# Fitting a nanobody to a mixed hydrophobic and charged surface

This site on the glutathione-specific gamma-glutamylcyclotransferase of Escherichia coli mixes aromatic and aliphatic side chains with lysine, arginine and glutamate. A binder has to cover the hydrophobic parts of a largely helical surface without burying unpaired charges. All structures and changes in binding described here were computed, not measured.

Target sequence: MITRDFLMNADCKTAFGAIEESLLWSAEQRAASLAATLACRPDEGPVWIFGYGSLMWNPALEFTESCTGTLVGWHRAFCLRLTAGRGTAHQPGRMLALKEGGRTTGVAYRLPEETLEQELTLLWKREMITGCYLPTWCQLDLDDGRTVNAIVFIMDPRHPEYESDTRAQVIAPLIAAASGPLGTNAQYLFSLEQELIKLGMQDDGLNDLLVSVKKLLAENFPDGVLRPGFA

Starting nanobody: QLQLQESGPGLVKPSETLSLTCTVSGGSVNSIDYVWSWIRQPPGKGLEWIGHILYGDDPYYNPSLKNRVTISVDTSKNQFSLKLSSVTAADTAVYYCARVSLATREVDSRGQGTLVTVSS

Backbone model:
């Protein structure tokens, strides 16, 4: 699991394993992206971040409040090729992004105003390693009745890591097989499922994928069942 | 809390069918986060995986036992079962039911075990 202390230190790239150098963004590219995002800030109100994946269970940011809510117009999809962290270039998996259409429920985090630039810099360091997302201002409908403006990391379909085919039969074998220094690709999918359950949420678009990955894991179940610590 | 308990006859005659049931309490057999497993340990020997089942899917069996094993789920009783046909003395063992997490690939709960003796 990536920690805040790790993100604040110099070279967090090594936690993910080898990444093709031509895909890596520099600190200057991340800063330019952040500046461009802030130039489009819709008002002077608080800055919110929308978590729909690992930010929901491991935000690794300071925030002053959080609230569950809904983003209309975007749905979860495993449409990113995953070659580091929970996959490798040799055995790639799939990672989560948002594609146009539908809706997503997740967690909104309000960032502290006094340290806003620091928190956003850490967030870009985490999310924009290869620049695969388009950071975008969207309105969120919070479950407490508020409507807020939040930064959302949606899929950039022009990015080389974009994979448009997200049918369960295509991607379940990839997710079931891929692993890296942060663990397995399937563990990521199950962490997403468990966090949605914990928050009282469902994402019906993930159902076929979850079932397919679980069946593949059950079919190829390892010798771990027979470990000597069976007691 | 989750508990698993084996039940069934402790004595089975050669050539007959060994039949065991695992009753699950504090959880549901229809959860697809886990496989529901049968494992045995013959006297003085190591553990042998018999087979397992993911709810809603076909069971997977140890190839050495495949022709003699049936594992099934009864959701109405929150149970899963083992049948092992045509038993011999070699099938004498302590039989365990277990729940195994797909995410960790580890046993997260098991029964106390039940000795089944195959004898005339």
């Amino acid at each position: 699991m990536i920690t805040r202390d790790f993100l604040m230190n110099a070279d967090c790239k090594t936690a993910f394993g080898a990444i093709e150098e031509s895909l890596l963004w520099s600190a200057e590219q991340r800063a330019a992206s952040l500046a461009a995002t802030l130039a489009c800030r819709p008002d002077e109100g608080p800055v919110w971040i929308f978590g729909y994946g690992s930010l929901m269970w491991n935000p690794a940011l300071e925030f002053t409040e959080s609230c569950t809510g809904t983003l209309v117009g975007w749905h979860r999809a495993f449409c990113l090729r995953l070659t580091a962290g929970r996959g490798t270039a040799h055995q790639p998996g799939r990672m989560l992004a948002l594609k146009e259409g539908g809706r997503t429920t997740g967690v909104a985090y309000r960032l502290p105003e006094e340290t806003l630039e620091q928190e956003l810099t850490l967030l870009w360091k985490r999310e924009m390693i290869t620049g695969c997302y388009l950071p975008t201002w969207c309105q969120l409908d919070l479950d407490d009745g508020r409507t807020v403006n939040a930064i959302v990391f949606i899929m950039d379909p022009r990015h080389p890591e974009y994979e448009s085919d997200t049918r369960a039969q295509v991607i379940a074998p990839l997710i079931a097989a891929a692993s890296g220094p942060l663990g397995t690709n399937a563990q990521y999918l199950f962490s997403l499922e468990q966090e949605l359950i914990k928050l009282g949420m469902q994402d019906d678009g993930l159902n076929d994928l979850l079932v397919s990955v679980k069946k593949l894991l059950a079919e190829n179940f390892p010798d771990g069942v027979l470990r000597p610590g069976f007691a | 809390q989750l508990q698993l308990q084996e039940s069934g006859p402790g004595l089975v005659k050669p050539s007959e069918t060994l039949s065991l049931t695992c009753t699950v309490s504090g959880g549901s057999v229809n959860s697809i986060d886990y496989v529901w497993s049968w494992i045995r340990q013959p006297p003085g020997k190591g553990l042998e995986w018999i087979g397992h089942i993911l709810y809603g899917d076909d069971p997977y069996y140890n190839p050495s036992l495949k022709n003699r094993v049936t594992i099934s789920v009864d959701t109405s009783k929150n149970q899963f079962s083992l049948k092992l046909s045509s038993v011999t003395a070699a099938d004498t063992a302590v039989y365990y039911c277990a729940r195994v997490s797909l995410a960790t690939r580890e046993v997260d709960s098991r029964g106390q075990g039940t000795l089944v003796t195959v004898s005339s």

Numbering is sequential along each chain and follows no antibody scheme. Edited residues belong to the binder, and the partners they contact belong to the target.

## Leu54Phe and Asp58Ser

In CDR2, Leu54 lay against the target's Lys214, Lys215 and Ala218, while Asp58 had no stable partner. With Leu54Phe and Asp58Ser, the predicted interaction was undermined. The candidate could not be placed reliably, so no contacts explained the loss.

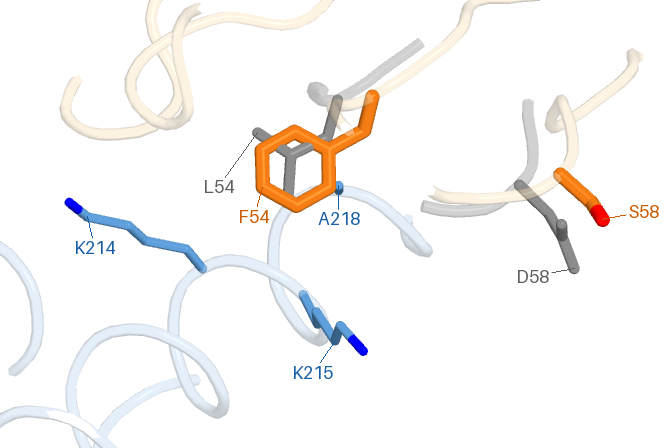
Leu54Phe and Asp58Ser, with old side chains gray, new ones orange, and target Lys214, Lys215 and Ala218 blue. The close-ups each come from a single predicted structure, whose polar contacts are dashed; the text follows the consensus of the predictions, so the two can differ.

## Ile32Tyr, Val35Ala, Gly56Leu and Val100Ala

Ile32 contacted Lys214, both valines met Phe221, Val35 also reached Ala218, and Gly56 grazed Lys215. This candidate was predicted to bind far less avidly than the starting design. No dependable binding geometry emerged. Shortening the valines may have cost hydrophobic contact, but no edit was tested alone.

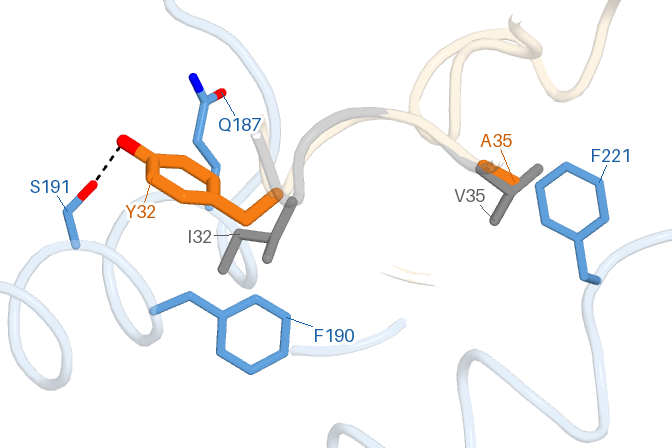
Ile32Tyr and Val35Ala with target Gln187, Phe190 and Phe221, the old binder overlaid on the new pose.

## Gly56Asp and Leu102Ile

Gly56 lay at the edge of Lys215, and Leu102 in CDR3 contacted Lys214, Leu217, Ala218 and Phe221. Modelled binding was tighter, and both edits were carried forward. Asp56 formed a salt bridge with Lys215, while Ile102 retained Lys214 and Leu217. The new charge pair plausibly helped, although the two contributions were not separated.

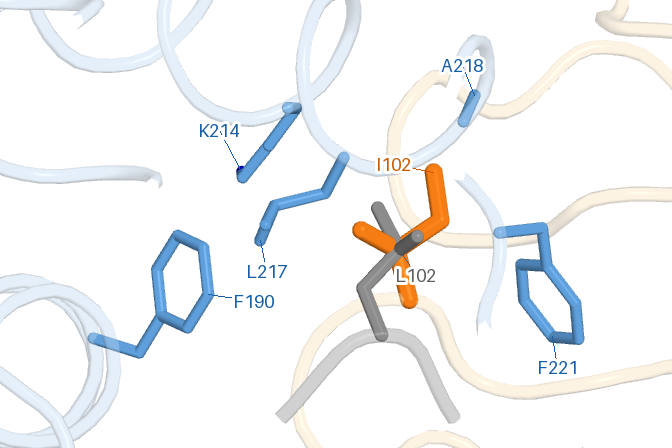
Leu102Ile with target Lys214, Leu217, Ala218 and Phe221.

## Asp33Lys and His52Tyr

Asp33 in CDR1 paired with Lys214 but sat near the like-charged Glu193. His52 in CDR2 contacted Phe221 and hydrogen-bonded to the Ala218 backbone. Predicted affinity declined sharply. In a shifted pose, Tyr52 bonded to the backbone of Lys214 and Ala218, but Lys33 only brushed Gln187. Losing the salt bridge and nearby packing may have outweighed any relief of repulsion.

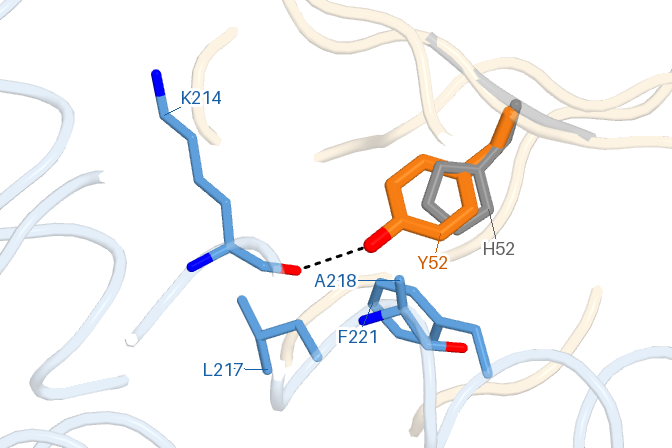
His52Tyr with target Lys214, Ala218 and Phe221, the old binder overlaid on the new pose.

## Ile32Val and Leu54Phe

Ile32 in CDR1 rested on Lys214 and Lys215, and Leu54 on Lys215 and Ala218. These edits reinforced the predicted interaction and were kept. The binder shifted, bringing Val32 to Phe190 and Gln194, and Phe54 among Phe190, Lys214, Leu217 and Phe221. Binder Asp33 traded its salt bridge for a hydrogen bond to Gln187, away from Glu193. The new ring probably suited this hydrophobic patch, though its earlier loss alongside Asp58Ser suggested that context mattered.

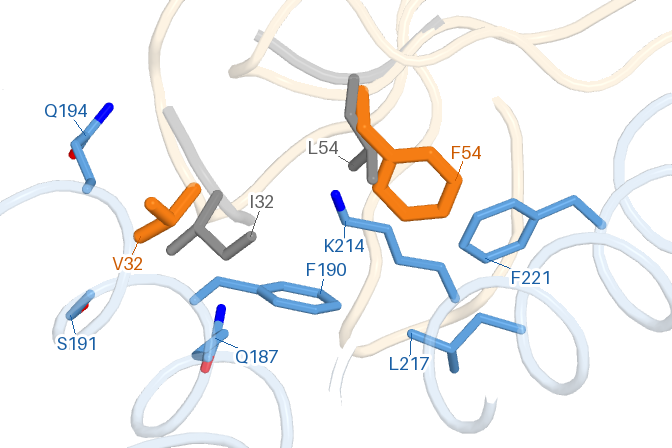
Leu54Phe and Ile32Val with target Phe190, Gln194, Leu217 and Phe221, the old binder overlaid on the new pose.

## Asp58Ser, Val100Phe, Thr104Leu and Arg105Lys

Asp58 now paired with Lys214. In CDR3, Val100 touched Phe221, Thr104 had no stable partner, and Arg105 met Asn220, Phe221 and the Ala176 backbone. The candidate was expected to bind about as well as the best design so far and was not kept. Phe100 added Pro222 and Val225, perhaps offsetting the salt bridge and hydrogen bond that Ser58 and Lys105 gave up.

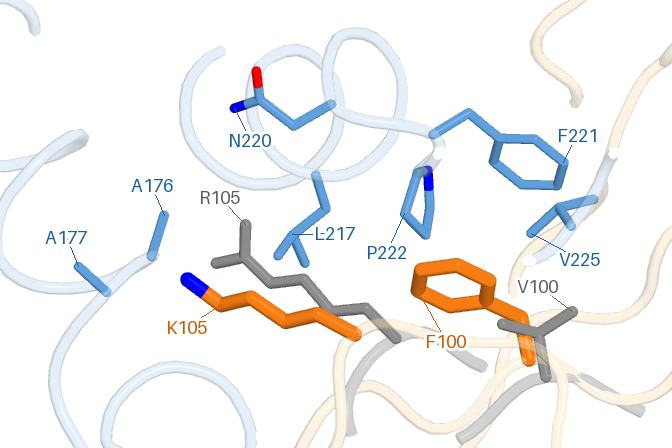
Arg105Lys and Val100Phe with target Ala176, Phe221, Pro222 and Val225.

## Val100Phe and Thr104Leu

Val100 contacted Phe221, while Thr104 lacked a lasting contact. Computed binding was indistinguishable from the best design so far, which was retained. Phe100 kept the same partner and Leu104 only skimmed Arg227, so the extra bulk apparently added little.

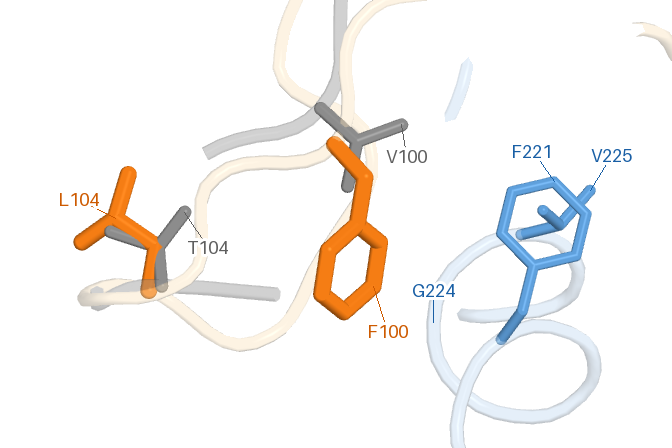
Val100Phe and Thr104Leu with target Phe221, Gly224 and Val225.

## Val100Phe and Val107Ile

Val100 sat against Phe221, and Val107 in CDR3 against Val225 and Phe230. Predicted affinity declined. Phe100 added Gly224, Ile107 moved to Leu226, and binder framework residues Ile39 and Leu47 lost Phe230. These rearrangements did not clearly account for the decline.

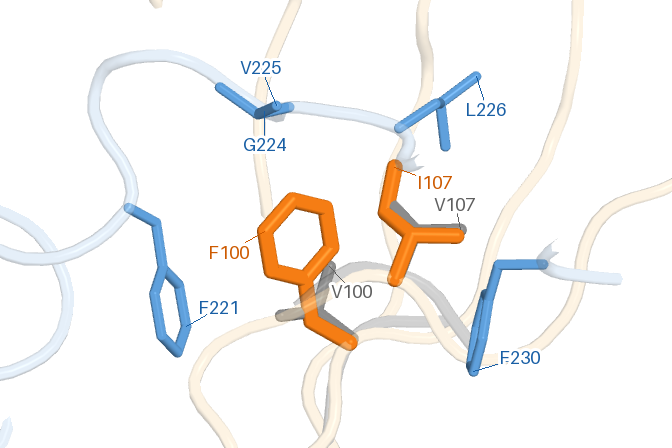
Val107Ile and Val100Phe with target Phe221, Val225, Leu226 and Phe230.

## Asn30Gly and Val35Ile

In CDR1, the Asn30 backbone hydrogen-bonded to Gln194, and Val35 touched Phe221. The edits left the predicted interaction undisturbed and were not adopted. Gly30 preserved the bond, which needed no side chain, while Ile35 made only glancing contact with Leu217.

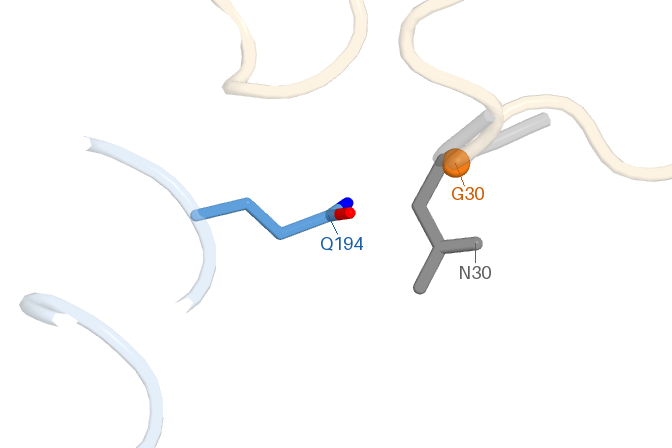
Asn30Gly with target Gln194.

## Asn30Gly, Val100Phe, Arg105Lys and Val107Ile

Asn30 bonded to Gln194 and Arg105 to the Ala176 backbone, while the valines covered Phe221, Val225 and Phe230. The candidate was predicted to bind about as well as the best design so far and was set aside. Both hydrogen bonds survived, Phe100 met Phe221 and Ile107 met Phe230, suggesting largely equivalent replacements.

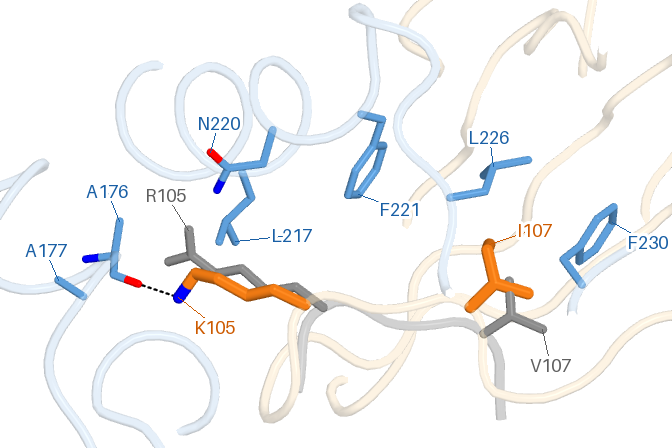
Arg105Lys and Val107Ile with target Ala176, Phe221 and Phe230.

## Val100Phe and Arg105Lys

Both original residues touched Phe221, and Arg105 also reached Asn220 and Ala176. Modelled binding was essentially unchanged, and the candidate was not kept. Phe100 stayed on Phe221, and Lys105 retained only Asn220. New contacts from binder Trp49 to Phe221 and Val225 may have compensated.

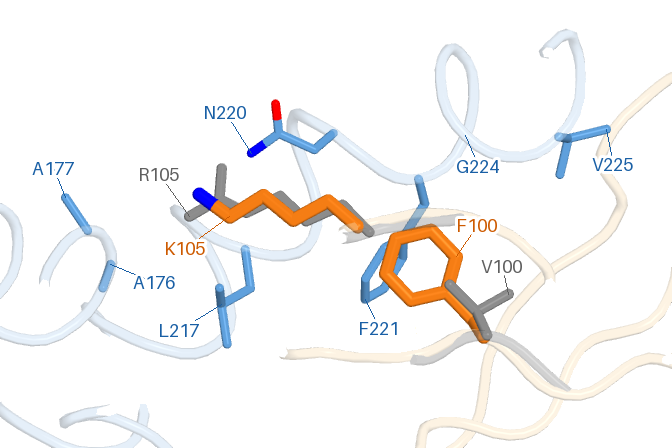
Arg105Lys and Val100Phe with target Ala176, Asn220 and Phe221.

## Asp56Ser, Asp57Gly, Val100Phe and Val107Ile

Asp56 now paired with Lys214 near Glu193, Asp57 had no stable partner, and the valines met Phe221, Val225 and Phe230. Predicted affinity held steady, and the candidate was dropped. Phe100 added Pro222, and Ile107 added Phe221. Ser56 hydrogen-bonded to Lys214, possibly balancing a lost salt bridge with less repulsion.

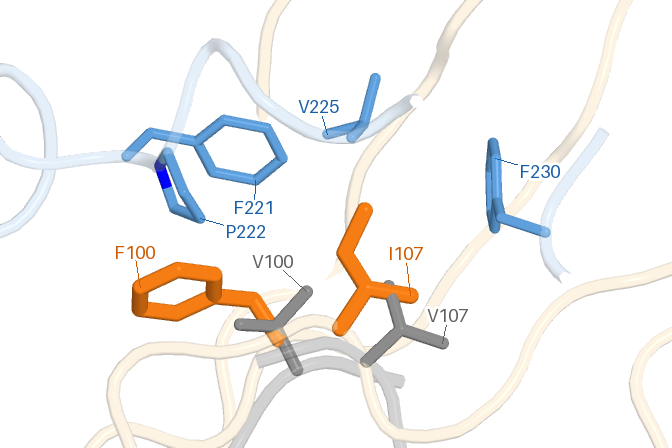
Val107Ile and Val100Phe with target Phe221, Pro222, Val225 and Phe230.

## Val100Phe and Glu106Leu

Val100 touched Phe221, and Glu106 in CDR3 formed a salt bridge with Arg227. Together the edits undermined the predicted interaction. Phe100 remained on Phe221, while Leu106 moved to Val225. The missing charge pair may have mattered in this combination, but its effect was not isolated.

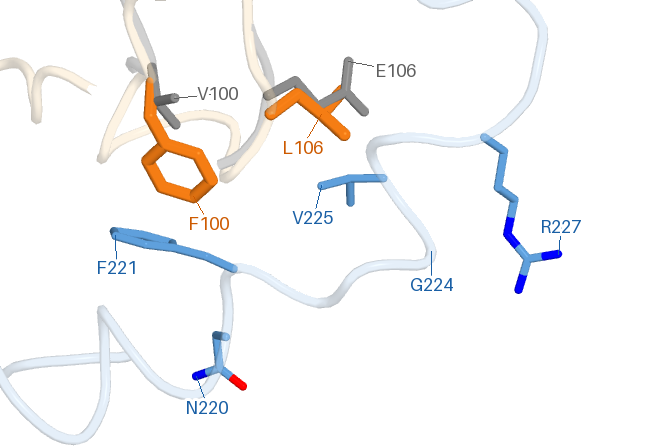
Val100Phe and Glu106Leu with target Phe221, Val225 and Arg227.

## Asn30Ser, Val35Ile, Glu106Leu and Val107Ile

Asn30 engaged Gln194, Val35 met Phe221, Glu106 paired with Arg227, and Val107 covered Val225 and Phe230. The candidate was expected to bind about as avidly as the best design so far and did not replace it. Leu106 lay against Arg227, and Ile107 made backbone hydrogen bonds with Gly229 and Phe230, which perhaps made up for the salt bridge.

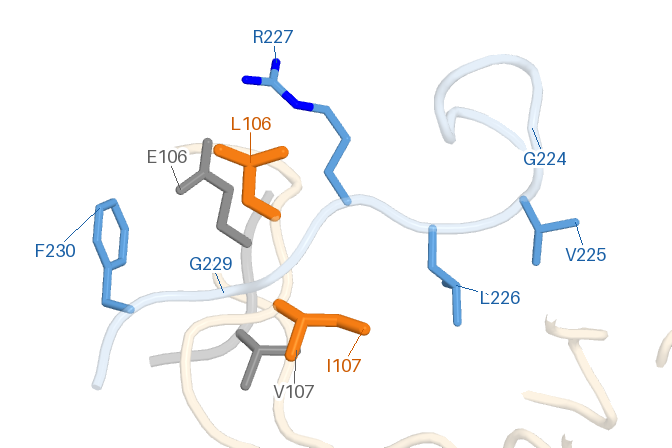
Val107Ile and Glu106Leu with target Leu226, Arg227, Gly229 and Phe230.

## Asp57Gly, Val100Phe, Arg105Lys and Val107Ile

Asp57 lacked a stable partner, Arg105 met Ala176, Asn220 and Phe221, and the valines contacted Phe221, Val225 and Phe230. Predicted binding was slightly tighter, and all four edits were kept. Phe100 spanned Asn220 and Phe221, Lys105 retained Asn220, Ile107 held Val225 and Phe230, and binder Ile102 regained Leu217. Packing may have improved modestly, with no single edit clearly responsible.

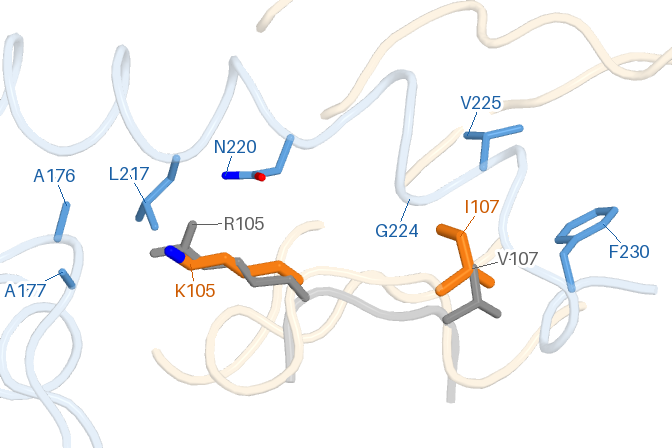
Arg105Lys and Val107Ile with target Asn220, Val225 and Phe230.

## Asn30Ser, Val32Ile, Phe100Val and Ile107Glu

Asn30 bonded to Gln194, Val32 touched Phe190 and Gln194, Phe100 met Asn220 and Phe221, and Ile107 covered Val225 and Phe230. Predicted affinity held steady, and the edits were not adopted. Ile32 added Gln187, whereas Glu107 lost its hydrophobic partners and approached the like-charged Asp223. The contacts did not explain why this was tolerated.

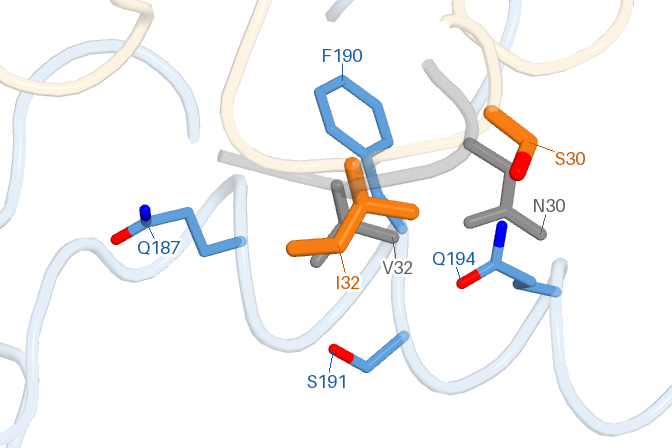
Val32Ile and Asn30Ser with target Gln187, Phe190 and Gln194.

## What the predictions favored

The best design overall carried Ile32Val, Leu54Phe, Gly56Asp, Asp57Gly, Val100Phe, Leu102Ile, Arg105Lys and Val107Ile. Its interface was modelled with confidence, and its predicted binding was far better than at the start.

Final sequence: QLQLQESGPGLVKPSETLSLTCTVSGGSVNSVDYVWSWIRQPPGKGLEWIGHIFYDGDPYYNPSLKNRVTISVDTSKNQFSLKLSSVTAADTAVYYCARFSIATKEIDSRGQGTLVTVSS

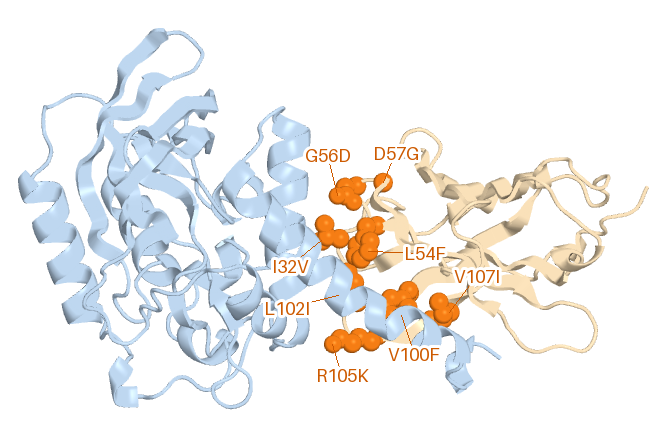
The final complex, with the target pale blue, the binder pale orange, and side chains that differ from the start as orange spheres.

The predictions favored hydrophobic cover for target Phe190, Leu217 and Phe221, supplied by aliphatic binder residues at 32, 35 and 102 and aromatic ones at 49, 54 and 55. Binder Ile39, Leu47, Tyr96 and Ile107 extended that cover to target Phe230. Around this core, binder Asp56 and Asp58 paired with target Lys214, Glu106 paired with target Arg227, and Asp33 hydrogen-bonded to target Gln187.

Binder position 30 tolerated glycine or serine, and extra bulk at 100 or 107 gave no consistent benefit. The combinations most clearly to avoid were Asp33Lys with His52Tyr, and alanines at 35 and 100 with larger residues at 32 and 56. Individual salt bridges could be given up without predicted loss in some combinations, but the favored arrangement kept acidic partners for the target's basic residues beside a well-covered hydrophobic patch.